# Supplementary Note: Sequence Changes in an Antibody Fv Against UPF0122 Protein E7166_01410

The binder covers a largely helical surface of the target, UPF0122 protein E7166_01410 from the Terrabacteria group, along with a short loop beside it. The surface mixes acidic side chains with aromatic and aliphatic ones. The binder is an antibody Fv, with its heavy chain called HC and its light chain LC. All structures and binding effects described here are computed predictions; none has been measured.

Target sequence: MDSNTKLILLYDYYGELLTDKQKIYFEDYYFNNLTLSEISENNSVSRSAVQKQLKDIEDKLTNYEQKLQIIKRNKQIEKLLNKIDDSKLKNEISKLL

Starting binder sequence: VH: QVQLVQSGAEVKKPGSSVKVSCKASGGRTSGNAFSWVRQAPGQGLEWMGWIIFYNSKTNYAQKFQGRVIITADESSNTAYMELNSLKSEDTAVYYCAKGKLRRDSSSGYLIMERLTIWGQGTMVTVSS VL: DIVLTQTPLSLPVSLGDQASISCRSSQSLLNSDGNNYLHWYLQKPGQSPKLLIYKASNRASGVPDRFSGSGSGTDFTLKISRVEAEDLGVYFCSQTIPGQPITFGAGTKLELK

Predicted complex (target, then binder):
Amino acid sequence: MDSNTKLILLYDYYGELLTDKQKIYFEDYYFNNLTLSEISENNSVSRSAVQKQLKDIEDKLTNYEQKLQIIKRNKQIEKLLNKIDDSKLKNEISKLL
Amino acid sequence: QVQLVQSGAEVKKPGSSVKVSCKASGGRTSGNAFSWVRQAPGQGLEWMGWIIFYNSKTNYAQKFQGRVIITADESSNTAYMELNSLKSEDTAVYYCAKGKLRRDSSSGYLIMERLTIWGQGTMVTVSS
Amino acid sequence: DIVLTQTPLSLPVSLGDQASISCRSSQSLLNSDGNNYLHWYLQKPGQSPKLLIYKASNRASGVPDRFSGSGSGTDFTLKISRVEAEDLGVYFCSQTIPGQPITFGAGTKLELK
């Protein structure tokens, strides 16, 4: 799993903890293929300010998982679910993840 | 700078299947999300479904549920749309389109907010 | 599914005319975030659709300012202040309101008289 995919997964779990501006910066860069220059023009800020914001967002997302470990816990639960034969129970637990 | 190039035209018999490819060039691959949209001759546009590359999550229009399979190969930066049990009314141009993803603040889910870049289209003709 | 009704289906014009295209939705497209999830695409003859207007009133990159979108809720309008030859083709409205499948209007063909 490459670093961009890891960051996108972190955003999937923790993105709601970011400010609205930070969500847009992340989404424009990682989902929507905008360059730093395009994001800076859209937001009327310097290219270096956009780069700093993206770094701060990446650090925040990494720190959330480092402290909360929701992704790690859910992956461990998914491994245990693969050992469950009762498909109804398996499906019900999977909905909670 | 992102470009979408689709596979070539296909002629199919009723009851068979077709698999159309859509290769993206430029941009980052892991954040890609593609919709498939078709257009019958002289008709409007019909959304079939989408896929998000990083988790392979799909969402299908109810009309196509059970007949359409949308997949992605992240290593080749290619999305695929397979349509099974073809009928003459499936004759259409099939487009892939890159979606702009946004997290909807009210639901918290990622949505495909709009379709920004379209492939050239693939004509699929279903005839006996 | 949300039905989008476009009027007119065919709009004959002379170059330099103002053109106005309507899109009416069976349900409100105004989301709780204050945005209207209604978009306009132009499909020129023999080409793929291209995004013109997003979220009712925002022009996509490279779209001339003679194109404008307006409306909210269920009623939306696309206006072209002075039609040029490159504007000819079929205009589709589309909605992407969260929680609903994507749908399109039937299209409006802008053509010369």

Residues are numbered sequentially along each chain as shown. In the starting model, HC makes all the steady contacts. The third heavy-chain loop (CDR-H3) carries most of them: HC Lys100, Arg102 and Arg103 form salt bridges with target Asp28, Glu27 and Glu16, with Arg102 also reaching Asp28, while HC Leu101 and Leu110 pack against target Phe31. HC Arg28 and Ser30 in CDR-H1 and Tyr54 in CDR-H2 complete much of the rest, touching target Tyr29, Thr5, Ile8 and Asp12. Each candidate below is one swap made on the running best, which is the starting design at first.

## 1. HC glycine 27 to alanine

The first candidate swaps HC glycine 27 to alanine, in CDR-H1, and predicted binding is unchanged. The running best stays as it was. Glycine 27 sits at the edge of the interface, only grazing target Asn33, and alanine does the same. One added methyl group probably changes too little here to matter.

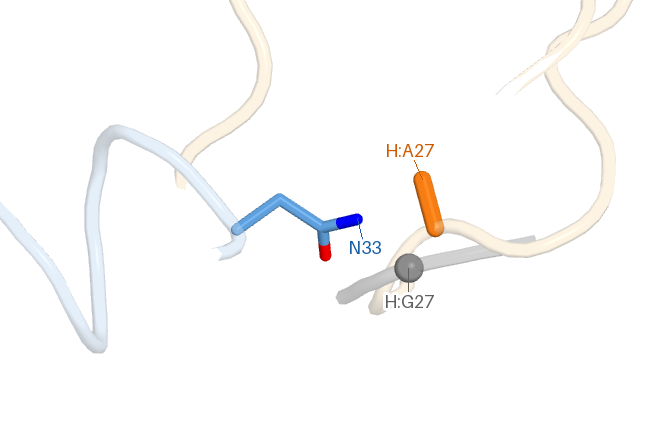
Close-up of HC glycine 27 to alanine near target Asn33, with the old side chain gray, the new one orange and the target blue. Each close-up shows one of several predicted models, with close polar atoms joined by dashes; the text goes by what most predictions agree on, which may be fewer bonds.

## 2. HC arginine 28 to glutamate

Swapping HC arginine 28 to glutamate, also in CDR-H1, leaves predicted binding greatly reduced, so the swap is dropped. The arginine side chain hydrogen-bonds to the backbone of target Tyr29 and packs against that residue, while its own backbone bonds to target Asn33. With glutamate, the model settles on no reliable placement, so its contacts cannot be read. A likely reason is the reversal of charge, since this target surface is already rich in acids.

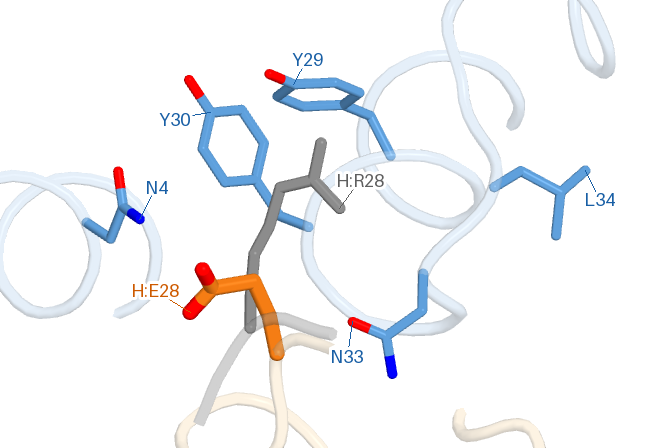
Close-up of HC arginine 28 to glutamate, laid onto the earlier design's pose, with target Asn4, Tyr29, Tyr30, Asn33 and Leu34.

## 3. HC leucine 101 to arginine

In CDR-H3, the swap of HC leucine 101 to arginine gives improved predicted binding and becomes the running best. Leucine packs on target Phe31, and its backbone hydrogen-bonds to target Asn32. Arginine keeps both contacts and adds a salt bridge with target Asp12, a pairing of opposite charges that plausibly accounts for the gain. Nearby contacts also rearrange: HC Ser30 now bonds to target Thr5, while HC Val2 leaves target Asn33.

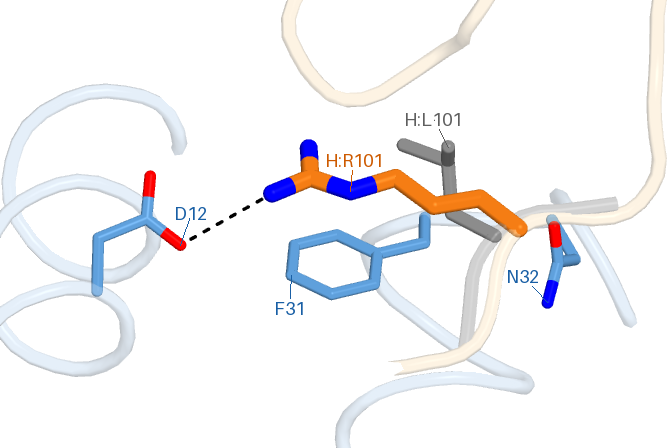
Close-up of HC leucine 101 to arginine, with target Asp12, Phe31 and Asn32.

## 4. LC asparagine 36 to threonine

Here the swap is LC asparagine 36 to threonine, in CDR-L1. Predicted binding is improved, and this candidate is carried forward. Neither side chain makes a steady contact with the target, and no other contact is seen to change. The modelled interface therefore does not explain the gain.

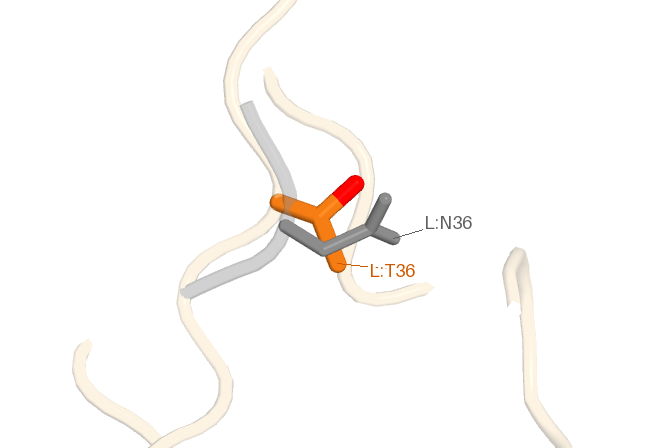
Close-up of LC asparagine 36 to threonine, with no target residue close enough to be drawn.

## 5. LC asparagine 31 to aspartate

LC asparagine 31 to aspartate, another CDR-L1 swap, greatly reduces predicted binding and is not kept. This residue does not steadily touch the target before or after. What disappears lies on the other chain: the hydrogen bonds from HC Arg103 to the backbone of target Tyr11 and from HC Ser105 to target Lys23. How a light-chain swap leads to those losses is not clear from the contacts, though it does introduce a negative charge.

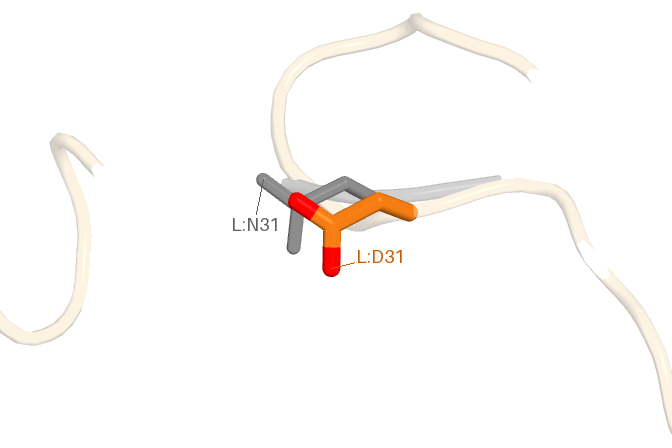
Close-up of LC asparagine 31 to aspartate, with no target residue close enough to be drawn.

## 6. HC lysine 100 to phenylalanine

With HC lysine 100 swapped to phenylalanine, in CDR-H3, predicted binding is improved and the running best changes again. Lysine forms a salt bridge with target Asp28 and packs on target Asn32. Phenylalanine gives up the salt bridge, keeps Asn32 and reaches target Leu34 as well. The exchange probably pays because a broad aromatic ring suits the greasy Leu34, while HC Arg102 still pairs with Asp28.

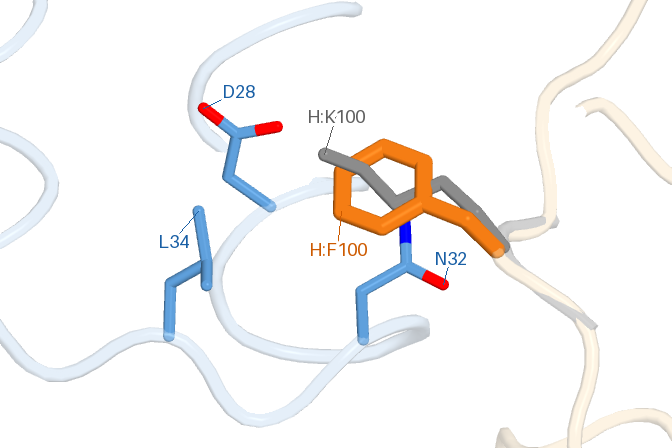
Close-up of HC lysine 100 to phenylalanine, with target Asp28, Asn32 and Leu34.

## 7. HC glycine 31 to threonine

The swap of HC glycine 31 to threonine, in CDR-H1, leaves predicted binding greatly reduced; the running best stands. Glycine only skims target Ile8, Tyr30 and Phe31. Threonine packs on all three and hydrogen-bonds to the backbone of Tyr30, yet neighbors pay for it: HC Asn32 and Lys98 lose bonds to the target backbone, and HC Tyr54 no longer packs on target Leu9. The likeliest reading is that the added side chain crowds a tight spot.

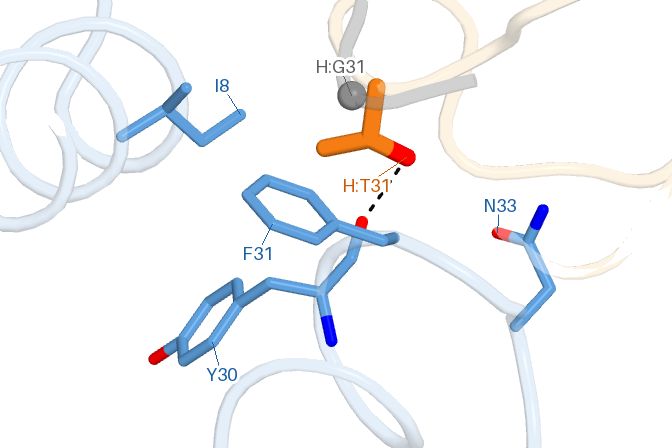
Close-up of HC glycine 31 to threonine, with target Ile8, Tyr30, Phe31 and Asn33.

## 8. HC arginine 102 to lysine

Swapping HC arginine 102 to lysine, in CDR-H3, greatly reduces predicted binding, and the arginine stays. It packs on target Glu27 and forms salt bridges with both Glu27 and Asp28. Lysine, though also positive, merely grazes Glu27. HC Phe100 loses target Leu34 and HC Arg103 loses its salt bridge with target Glu16. Positive charge alone seems insufficient here; arginine's larger charged group may be needed to serve two acids.

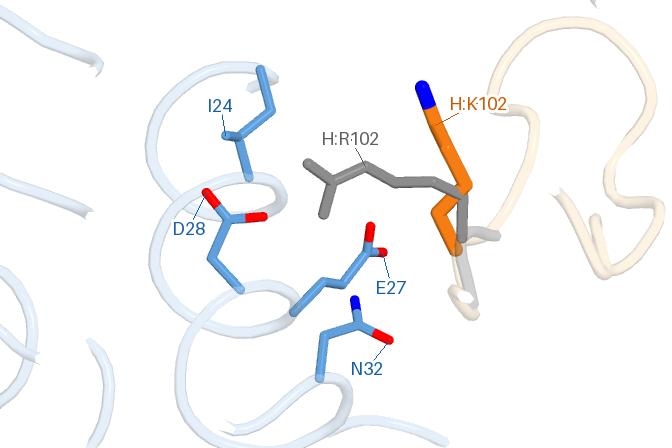
Close-up of HC arginine 102 to lysine, with target Ile24, Glu27, Asp28 and Asn32.

## 9. HC phenylalanine 100 to isoleucine

This candidate returns to position 100, swapping HC phenylalanine 100 to isoleucine, and predicted binding is reduced. The phenylalanine is retained. It packs on target Asn32 and Leu34, whereas isoleucine holds only Asn32. The smaller, non-aromatic side chain probably offers too little surface to cover both.

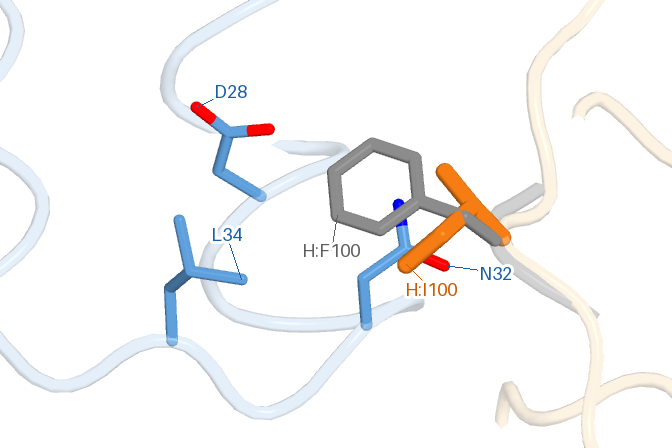
Close-up of HC phenylalanine 100 to isoleucine, with target Asp28, Asn32 and Leu34.

## 10. HC arginine 28 to glycine

For HC arginine 28 to glycine, predicted binding is unchanged, and the running best is kept. The arginine side chain's hydrogen bond to the backbone of target Tyr29 is lost, but the backbone bond from position 28 to target Asn33 remains. The side chain thus appears dispensable, which suggests that the earlier glutamate fails through what it brings more than through what it removes.

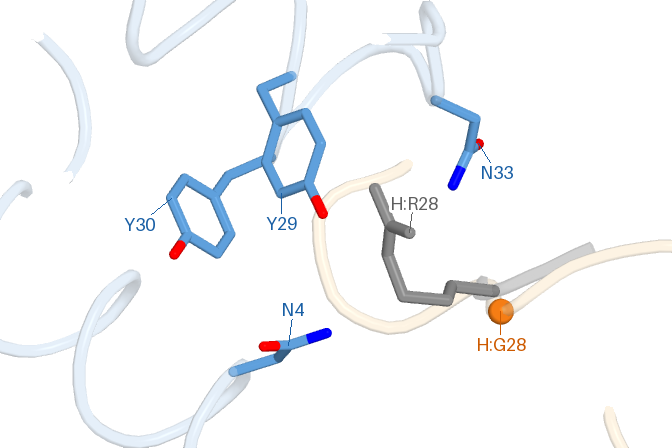
Close-up of HC arginine 28 to glycine, with target Asn4, Tyr29, Tyr30 and Asn33.

## 11. HC arginine 103 to asparagine

HC arginine 103 to asparagine, in CDR-H3, also leaves predicted binding unchanged and is not adopted. The arginine side chain bonds to the backbone of target Asp12 and forms a salt bridge with target Glu16; asparagine does neither. The residue's backbone bond to target Glu27 survives, and that may be the part that matters. HC Arg101 also loses its salt bridge with Asp12 in this model, without a predicted cost.

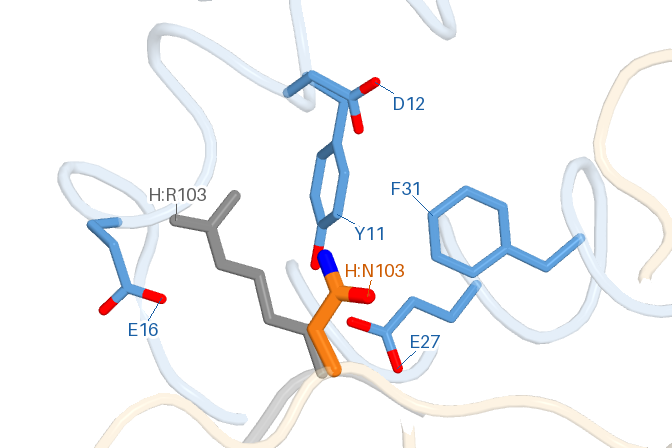
Close-up of HC arginine 103 to asparagine, with target Tyr11, Asp12, Glu16, Glu27 and Phe31.

## 12. HC arginine 102 to glutamate

At position 102 again, HC arginine 102 to glutamate gives greatly reduced predicted binding and is rejected. The salt bridges with target Glu27 and Asp28 vanish, leaving a glancing touch on Glu27. HC Phe100 also loses target Leu34, and HC Ser105 its bond to target Lys23. Placing a negative side chain beside two acids most likely causes repulsion.

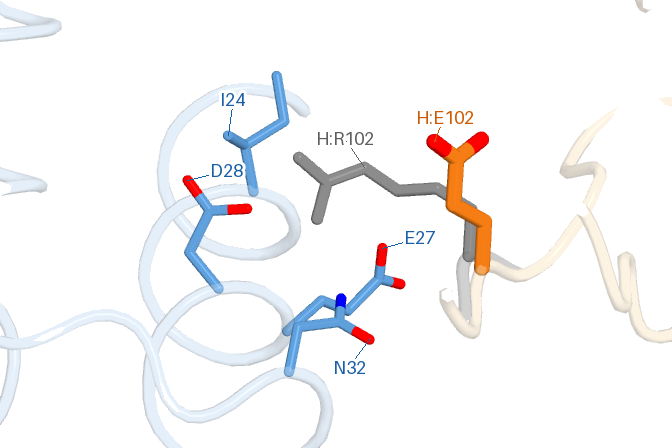
Close-up of HC arginine 102 to glutamate, with target Ile24, Glu27, Asp28 and Asn32.

## 13. HC arginine 101 to glutamate

Swapping HC arginine 101 to glutamate greatly reduces predicted binding, so arginine remains. Its salt bridge with target Asp12, its packing on target Phe31 and its backbone bond to target Asn32 all go. Glutamate instead lies against Asp12, and the whole binder shifts on the target. Two like charges in contact offer a plausible reason.

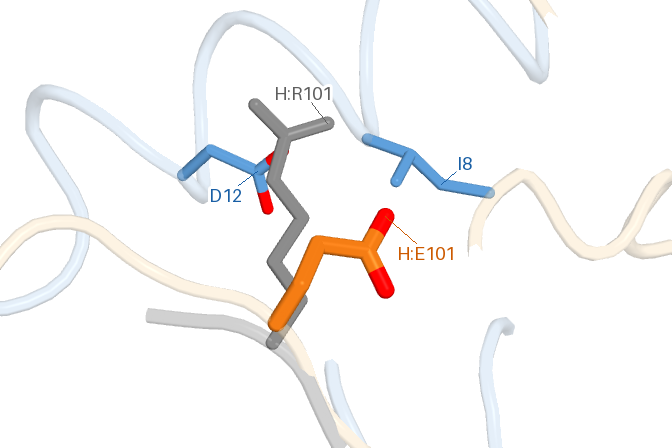
Close-up of HC arginine 101 to glutamate, with the old binder laid onto the new pose and target Ile8 and Asp12 drawn.

## 14. HC arginine 101 to glycine

When HC arginine 101 is swapped to glycine, predicted binding is reduced, though less severely than with glutamate, and the running best holds. Glycine keeps the backbone bond to target Asn32 but loses target Asp12 and Phe31. HC Arg103 turns from target Glu16 to pair with Asp12, which does not make up the loss. The absent side chain probably leaves too little contact.

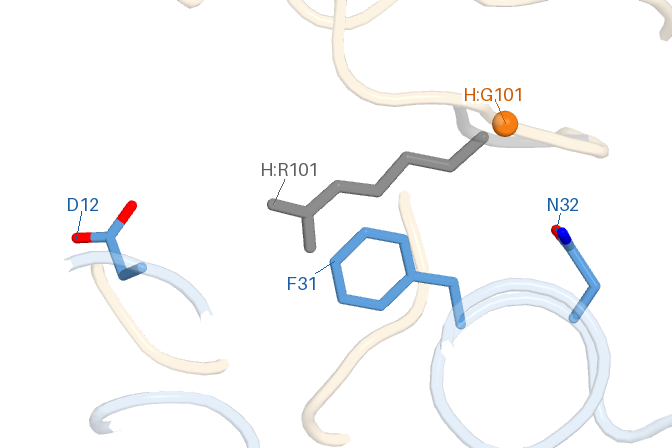
Close-up of HC arginine 101 to glycine, with target Asp12, Phe31 and Asn32.

## 15. HC glycine 31 to valine

HC glycine 31 to valine greatly reduces predicted binding, and glycine is kept. Valine makes no steady target contact. Around it, HC Ser30 loses target Thr5 and HC Asn32 loses target Asn33, while HC Arg28 and Lys98 find new backbone partners. As with threonine, a side chain larger than glycine's seems to fit poorly.

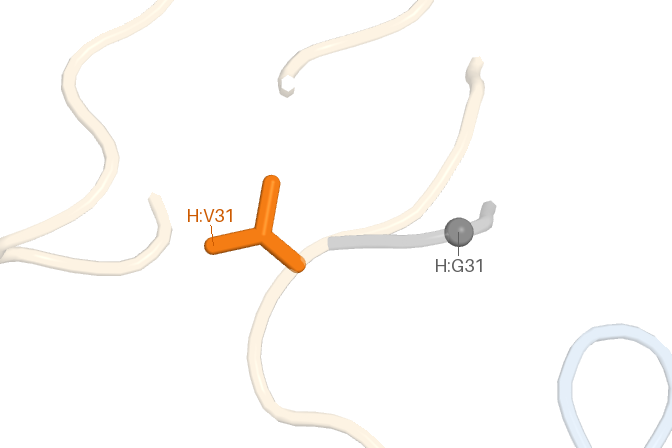
Close-up of HC glycine 31 to valine, with the old binder laid onto the new pose and no target residue close enough to be drawn.

## The best design and what this target wants

The overall best design carries three swaps: HC leucine 101 to arginine, LC asparagine 36 to threonine and HC lysine 100 to phenylalanine. Its predicted binding is greatly improved over the starting design.

Final binder sequence: VH: QVQLVQSGAEVKKPGSSVKVSCKASGGRTSGNAFSWVRQAPGQGLEWMGWIIFYNSKTNYAQKFQGRVIITADESSNTAYMELNSLKSEDTAVYYCAKGFRRRDSSSGYLIMERLTIWGQGTMVTVSS VL: DIVLTQTPLSLPVSLGDQASISCRSSQSLLNSDGNTYLHWYLQKPGQSPKLLIYKASNRASGVPDRFSGSGSGTDFTLKISRVEAEDLGVYFCSQTIPGQPITFGAGTKLELK

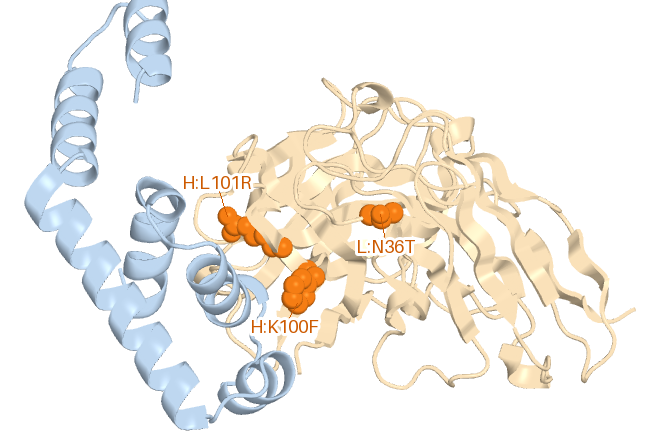
The whole final complex, with the target pale blue, the binder pale orange and the side chains that differ from the start shown as orange spheres.

The predictions favor a CDR-H3 that sets positive and aromatic side chains against the target's helices. HC position 102 wants arginine, facing target Glu27 and Asp28; lysine does not replace it. Position 101 also favors arginine over leucine, glycine or glutamate, although its salt bridge with target Asp12 may not be the whole reason. Position 100 does best with phenylalanine, against target Asn32 and Leu34.

HC position 31 should stay glycine, since both larger side chains tried there are costly. Positions 27, 28 and 103 are more forgiving: alanine, glycine and asparagine, respectively, are tolerated. On LC, threonine at 36 is favored for reasons the contacts do not show.

Above all, the predictions advise against adding acids. Glutamate at HC 28, 101 or 102 and aspartate at LC 31 all greatly reduce predicted binding, in keeping with a target surface that is itself acidic, though at LC 31 the cause remains uncertain.